# Nanobody edits against the immunity protein Imm1

A tryptophan lies on a β-strand of Imm1, an immunity protein from Variovorax, in a hydrophobic patch that it shares with methionine and leucine. The starting nanobody rests its CDR3 loop there and brings CDR2 to a more polar stretch nearby. All structures and binding effects here are computed, and only experiments could confirm them.

Target: MIDVTLNGELRAVASPQALRTALARFDADLPHYELWLCVPDGPSLCMLRSGPDAWLMHLRHPGDPGFTSEGDTARDGVAHYTLSNGQVDEYPLAWCIGLPRCHDAVVHFFASAGGRFDGVAWRES

Starting nanobody: QVQLVESGGGLVQAGDSLRLSCAASGRLFGGRAYGWFRQAPGKERERVASIFGLSGSTDYADSVKGRFTISRDNAKRTLYLQMNTLKPEDTAVYYCAAGWATRFDYWGQGTQVTVSS

The two are predicted to dock like this:
Amino acid sequence: MIDVTLNGELRAVASPQALRTALARFDADLPHYELWLCVPDGPSLCMLRSGPDAWLMHLRHPGDPGFTSEGDTARDGVAHYTLSNGQVDEYPLAWCIGLPRCHDAVVHFFASAGGRFDGVAWRES
Amino acid sequence: QVQLVESGGGLVQAGDSLRLSCAASGRLFGGRAYGWFRQAPGKERERVASIFGLSGSTDYADSVKGRFTISRDNAKRTLYLQMNTLKPEDTAVYYCAAGWATRFDYWGQGTQVTVSS
């Protein structure tokens, strides 16, 4: 079972299609969010979104250094993200990828029980 | 694969200073969130301080603001907590932790700090 948490709140998700529909609503309704998908004692995926900017991190297991998405490496600077606990973090704009690609990776992770989506360029941290 | 090892704890008097260190091994540095947490007997673990892996931005629990400073040395892969003006209420096991965003998924074993009056 995959735990889906939006801004610290657990969400019931019955299917990959339900998840894709939910993602569209999250983007329409919220200015920013922290989304986690977690396989207990297994892989995890986080999508961080701040307005038009979003990026992903994939962990193969607890304690994994992990993989971050690689976007346009020519983008300098950072975006600010308000996390589920109110903390504000900064992450490179170069890691950001388009929201449809983020959705594909999130749905793929859910459907494959923890798989890393090949449609994203990943950088090992 | 990743190991976090705290050191520097001990018994001190109220008003003293103490510096904790956390050595990280593996590929754990840069771009990650790091933090110091503490747990006193009979209490839930609480966040003390966190540091943002890319920019080095910091955040502190209200109870330690102005007294504690989190920092890191990327070359040595070491996280620090400088604790000044210690109070008996600071007595706890202190843990360093690593993670992403709000999830800290890797923890050290902890180091005891005891502040006597």
């Amino acid at each position: 079972m995959i735990d889906v948490t939006l801004n610290g709140e657990l969400r019931a998700v019955a299917s990959p299609q339900a998840l894709r529909t939910a993602l569209a609503r999250f983007d329409a309704d919220l200015p920013h969010y922290e989304l986690w998908l977690c396989v207990p004692d297994g892989p995890s995926l986080c999508m961080l979104r701040s307005g038009p900017d979003a990026w992903l991190m994939h962990l193969r297991h607890p304690g994994d250094p992990g993989f971050t998405s690689e976007g346009d490496t020519a983008r300098d600077g950072v975006a600010h993200y308000t996390l589920s606990n109110g903390q504000v973090d900064e992450y490179p704009l170069a890691w950001c990828i388009g929201l449809p690609r983020c959705h594909d990776a999130v749905v793929h992770f859910f459907a494959s029980a923890g798989g890393r989506f090949d449609g994203v360029a990943w950088r090992e941290s | 694969q990743v190991q976090l090892v705290e050191s520097g704890g001990g018994l001190v008097q109220a008003g003293d200073s103490l510096r904790l260190s956390c050595a990280a091994s593996g590929r754990l540095f840069g771009g990650r969130a790091y933090g110091w947490f503490r747990q006193a007997p009979g209490k839930e673990r609480e966040r003390v301080a966190s540091i943002f892996g890319l920019s080095g931005s910091t955040d502190y629990a209200d109870s330690v603001k102005g007294r504690f400073t989190i920092s890191r040395d990327n070359a040595k892969r070491t996280l620090y907590l400088q604790m000044n003006t210690l109070k008996p209420e600071d007595t706890a096991v202190y843990y360093c932790a690593a993670g992403w965003a709000t999830r800290f998924d890797y923890w050290g074993q902890g180091t005891q700090v005891t502040v006597s009056s």

Numbering is sequential along each chain, not by an antibody scheme. Each variant is built on the running best and compared with it. Edited residues always belong to the binder.

## CDR1 and the hydrophobic patch

The first variant is Leu28→Ser + Ser57→Gly. Leu28 has no stable target contact, and Ser57 grazes the target's Glu90. The pair outperforms the starting design in silico and becomes the running best. Ser28 and Gly57 only brush the target's Ser125 and Gln87, respectively, but the binder's Ser55 gains a backbone hydrogen bond to target Asp89. Glycine may let CDR2 settle against that strand, though neither edit is tested alone.

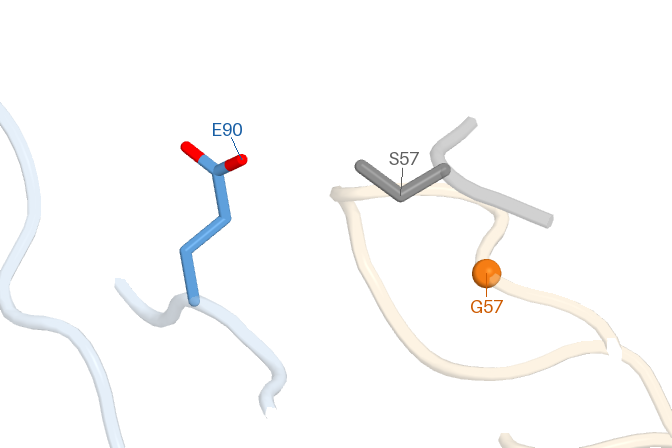
Ser57→Gly near Glu90, with the old side chain in gray, the new one in orange and target residues in blue. Each close-up shows one of several predicted models, with close polar atoms joined by dashes; the text counts only contacts that most of the models share.

Next comes Gly31→Leu + Trp100→Tyr. Gly31 skims the target's Tyr91, while Trp100 lies against its Trp36, Trp55, Met57, Leu59 and Trp95. The variant is predicted to bind worse. Leu31 reaches Trp95, but Tyr100 holds only Met57, so the smaller ring seems to leave much of the patch uncovered.

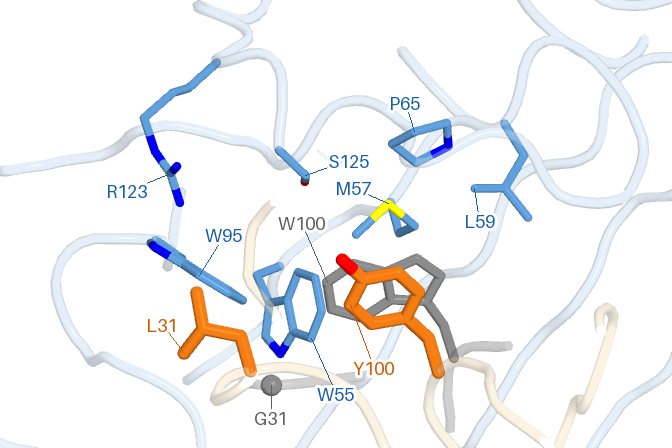
Gly31→Leu + Trp100→Tyr with the target's Trp55, Met57, Leu59, Pro65 and Trp95.

Ser28→Phe + Arg103→Phe replaces a serine that brushes target Ser125 and an arginine resting on target Trp36 and Cys38. In silico, it underperforms. Phe28 finds no lasting partner, Phe103 keeps the arginine's neighbours, and the binder's Ser55 loses its backbone bond to Asp89. A ring at 103 may supply the nonpolar contact while lacking arginine's useful polar tip.

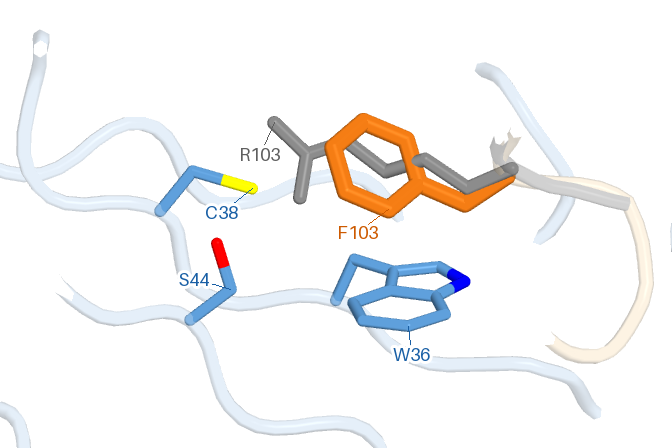
Arg103→Phe beside the target's Trp36, Cys38 and Ser44.

Ser28→Phe alone again gives up the light touch on Ser125. Predicted binding is about the same, and the edit is not kept. Phe28 stays clear of the target, which points to Arg103→Phe as the likelier cause of the previous loss.

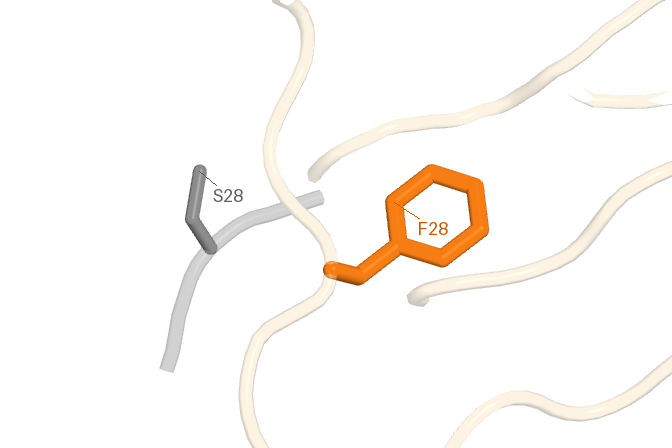
Ser28→Phe, with the old binder laid onto the new pose and no target residue close enough to draw.

## The Asp89 strand and the Gly63 loop

Ser55→Arg changes a CDR2 residue that hydrogen-bonds to the target's Asp89 through both backbone and side chain. The variant performs on a par with the running best in silico and is set aside. Arg55 keeps the backbone bond and lies along target Val88, Asp89 and Glu90, without forming a salt bridge. The broader contact may merely offset the lost side-chain bond.

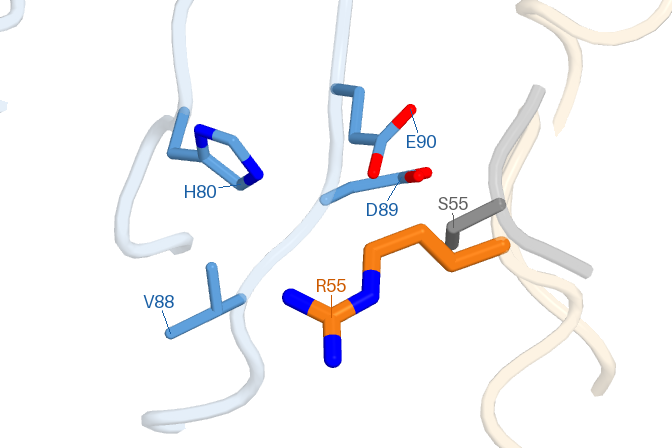
Ser55→Arg with the target's His80, Val88, Asp89 and Glu90.

In Gly31→Leu + Asp105→Ala, the glycine starts at the fringe of target Tyr91, while the aspartate touches target Pro62 and hydrogen-bonds to the backbone of Gly63. The prediction is for worse binding. Leu31 again meets Trp95, but Ala105 cannot make the side-chain bond, and the binder's Trp100 loses Trp36 and Leu59. Asp105 may help hold CDR3 in place.

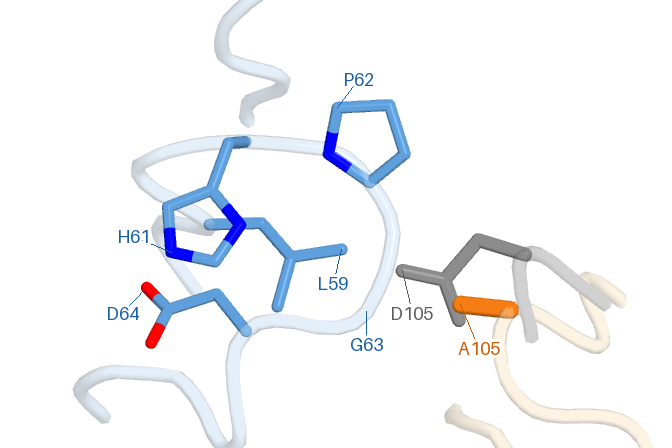
Asp105→Ala beside the target's Leu59 and the loop from His61 to Asp64.

Ala33→Ser + Phe52→Tyr + Ser55→Asn follows. Ala33 has no steady partner, Phe52 sits against target Leu83 and Gln87, and Ser55 bonds to Asp89. This variant is predicted to bind better, and all three edits are carried forward. Ser33 remains off the target. Tyr52 hydrogen-bonds to target Asn85 while still touching Gln87, and Asn55 bonds to the backbone of Val88 while retaining its own backbone bond to Asp89. Both suit this polar stretch, but their shares of the gain cannot be separated.

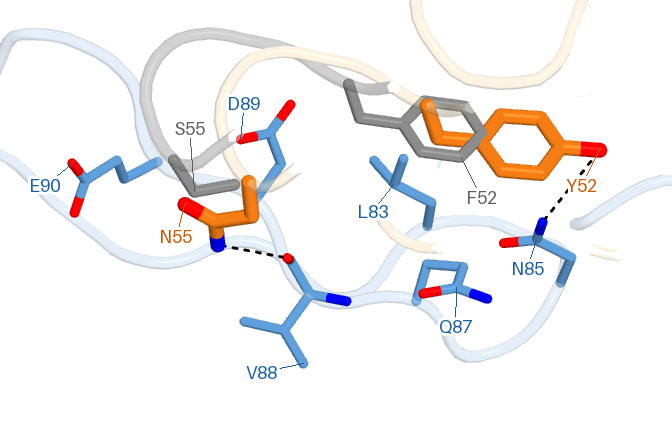
Phe52→Tyr and Ser55→Asn with the target's Leu83, Asn85 and Gln87 to Glu90.

## The patch and its Pro65 rim

Gly31→Leu + Trp100→Tyr returns on the new running best, where Gly31 still skims Tyr91 and Trp100 covers target Trp36, Met57 and Leu59. Here the pair outperforms in silico and is kept. Leu31 contacts both Tyr91 and Trp95 of the target. Tyr100 retains the tryptophan's partners, adds target Pro65 and hydrogen-bonds to its backbone. The intervening edits may have seated the loops differently, letting the same pair fit where it previously did not.

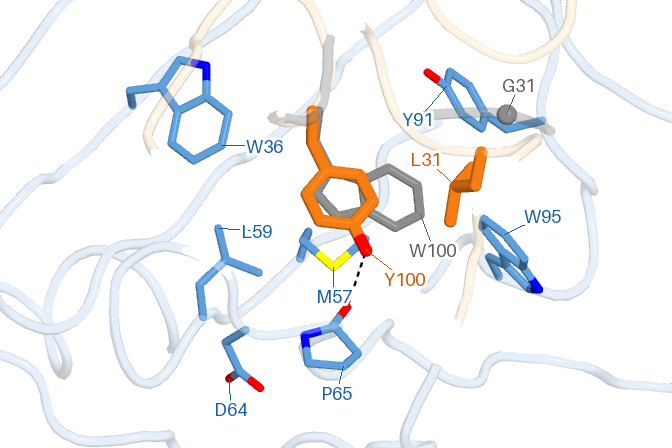
Gly31→Leu + Trp100→Tyr among the target's Trp36, Met57, Leu59, Pro65, Tyr91 and Trp95.

Arg32→Ile + Asp105→Leu alters two residues facing one target loop. Arg32 lightly touches Gly63, Asp64 and Pro65, and Asp105 holds Pro62 and Gly63. Predicted binding is far worse, and the modelled pose is too uncertain to give contacts. Two hydrophobic side chains may be a poor match for this loop's polar backbone.

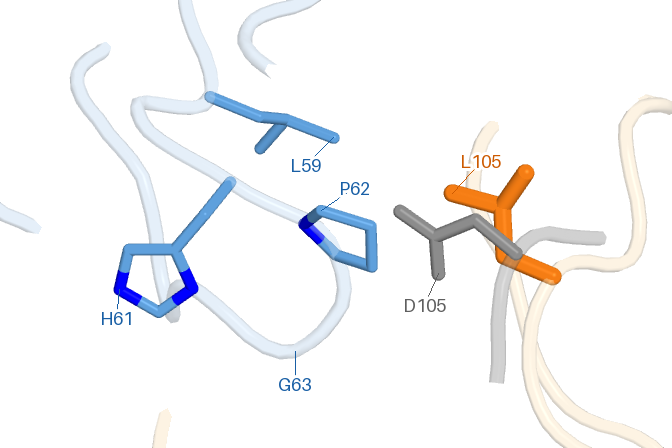
Asp105→Leu with the target's Leu59, His61, Pro62 and Gly63.

Asn55→Phe + Tyr100→Trp removes the side chains that bond to the backbones of target Val88 and Pro65. It underperforms the running best in silico. Phe55 lies along Val88 to Glu90, and Trp100 adds the target's Trp55 but loses Pro65. The binder's Leu31 also leaves Tyr91. Extra aromatic bulk apparently does not repay these losses, though either edit could be responsible.

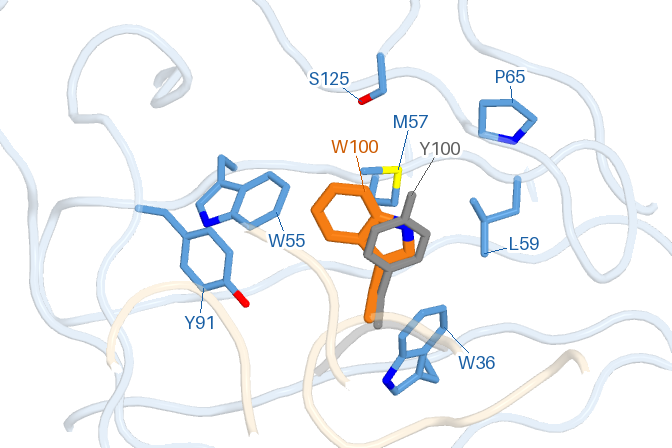
Tyr100→Trp among the target's Trp36, Trp55, Met57, Leu59, Pro65 and Tyr91.

## The stretch from Leu83 to Glu90

Tyr52→Arg replaces the ring that contacts target Asn85 and Gln87 and hydrogen-bonds to the former. This single edit is predicted to bind far worse. Arg52 keeps Gln87 and forms a salt bridge with Asp89, but Asn85 is lost, as are more distant contacts such as binder Leu31 with target Tyr91. A flexible charged chain probably cannot position the binder as the tyrosine does.

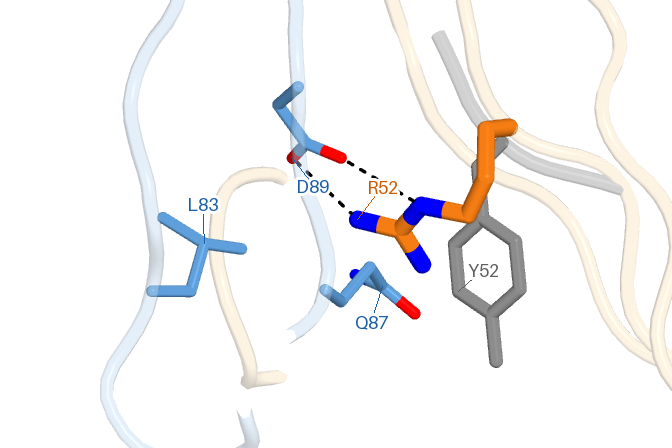
Tyr52→Arg with the target's Leu83, Gln87 and Asp89, the old binder laid onto the new pose.

In Asn55→Gln + Thr102→Lys, the asparagine bonds to Val88 and Asp89. The threonine nestles among target Glu34, Leu83, Ser84 and Asn85, bonding to Glu34 through backbone and side chain. The variant underperforms by a wide margin in silico and yields no reliable pose. Lysine may be too long for threonine's niche despite the nearby acid, but the glutamine cannot be cleared of blame.

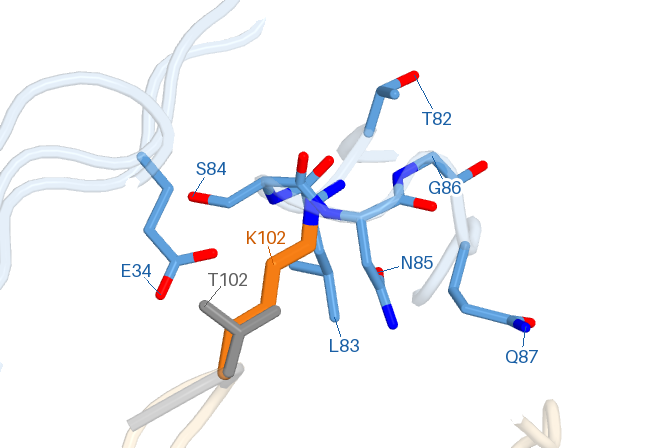
Thr102→Lys with the target's Glu34 and Thr82 to Gln87, the variant laid onto the earlier design's pose.

Asn55→Val + Asp105→Val takes away the side chains that bond to the backbones of target Val88 and Gly63. Binding is predicted to be worse. Val55 touches Asp89 and Glu90 and keeps the backbone bond, while Val105 only grazes target Leu59 and Pro62. The binder's Tyr100 loses contact with Pro65, and its Arg103 loses a hydrogen bond to target Ser44, again suggesting that Asp105 steadies CDR3.

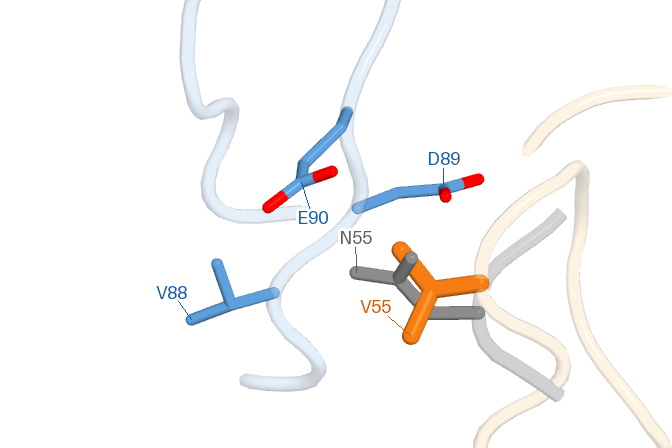
Asn55→Val along the target's Val88, Asp89 and Glu90.

Asn55→Ile on its own changes the residue bonded to Val88 and Asp89. It outperforms in silico and becomes the running best. Ile55 gives up the Val88 bond, keeps the backbone bond to Asp89 and lies against Val88, Asp89 and Glu90. Arginine and phenylalanine reach the same residues, so contacts alone do not explain the gain. Isoleucine's compact, β-branched shape may suit the strand, as might valine's, whose effect is entangled with the edit at 105.

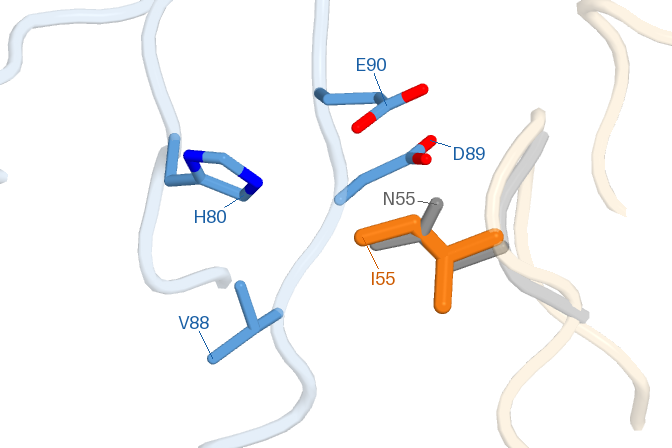
Asn55→Ile with the target's His80, Val88, Asp89 and Glu90.

Ser28→Asp + Tyr52→Trp changes the serine near target Ser125 and the tyrosine that holds Asn85 and Gln87. The computed outcome is far worse binding. The pose shifts: Asp28 forms a salt bridge with target Arg123, which also ends up close to the binder's like-charged Arg27, and Trp52 bonds to Gln87 instead of Asn85. Losing Asn85 echoes Tyr52→Arg, although the aspartate may also pull the binder out of place.

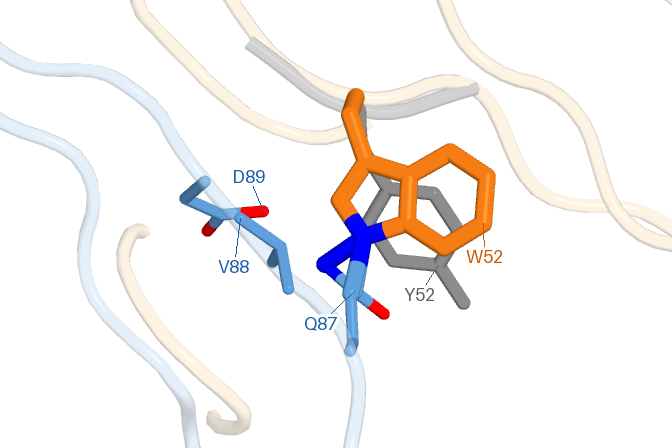
Tyr52→Trp with the target's Gln87, Val88 and Asp89, the old binder laid onto the new pose.

## The whole interface

The best design overall carries Leu28→Ser + Gly31→Leu + Ala33→Ser + Phe52→Tyr + Ser55→Ile + Ser57→Gly + Trp100→Tyr. It is predicted to bind far better than the start, with a confidently modelled interface.

Final nanobody: QVQLVESGGGLVQAGDSLRLSCAASGRSFGLRSYGWFRQAPGKERERVASIYGLIGGTDYADSVKGRFTISRDNAKRTLYLQMNTLKPEDTAVYYCAAGYATRFDYWGQGTQVTVSS

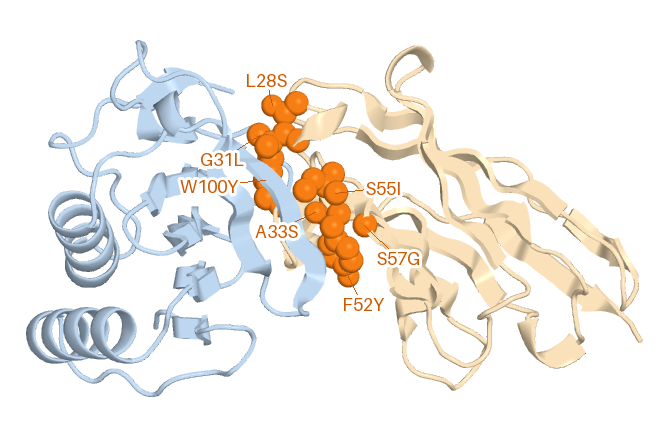
The final complex, with the target pale blue, the binder pale orange and the side chains that differ from the start as orange spheres.

On the hydrophobic side, the predictions favor an aromatic residue at binder position 100 over the target's Trp36, Met57 and Leu59. Tyrosine there, paired with Leu31 against target Tyr91 and Trp95, is favored only after the edits at 33, 52 and 55. In CDR2, they favor Tyr52 bonded to target Asn85, and isoleucine at 55 with its backbone bonded to Asp89.

They also favor keeping CDR3's polar side chains: the small Thr102 at target Glu34, Arg103 across Trp36 and Cys38, and Asp105 at the Gly63 backbone, although these are only ever changed alongside other edits. Extra bulk at 28 brings no predicted benefit. The changes to avoid are arginine or, less certainly, tryptophan at 52, hydrophobic replacements for Asp105, and salt bridges gained at the cost of established contacts.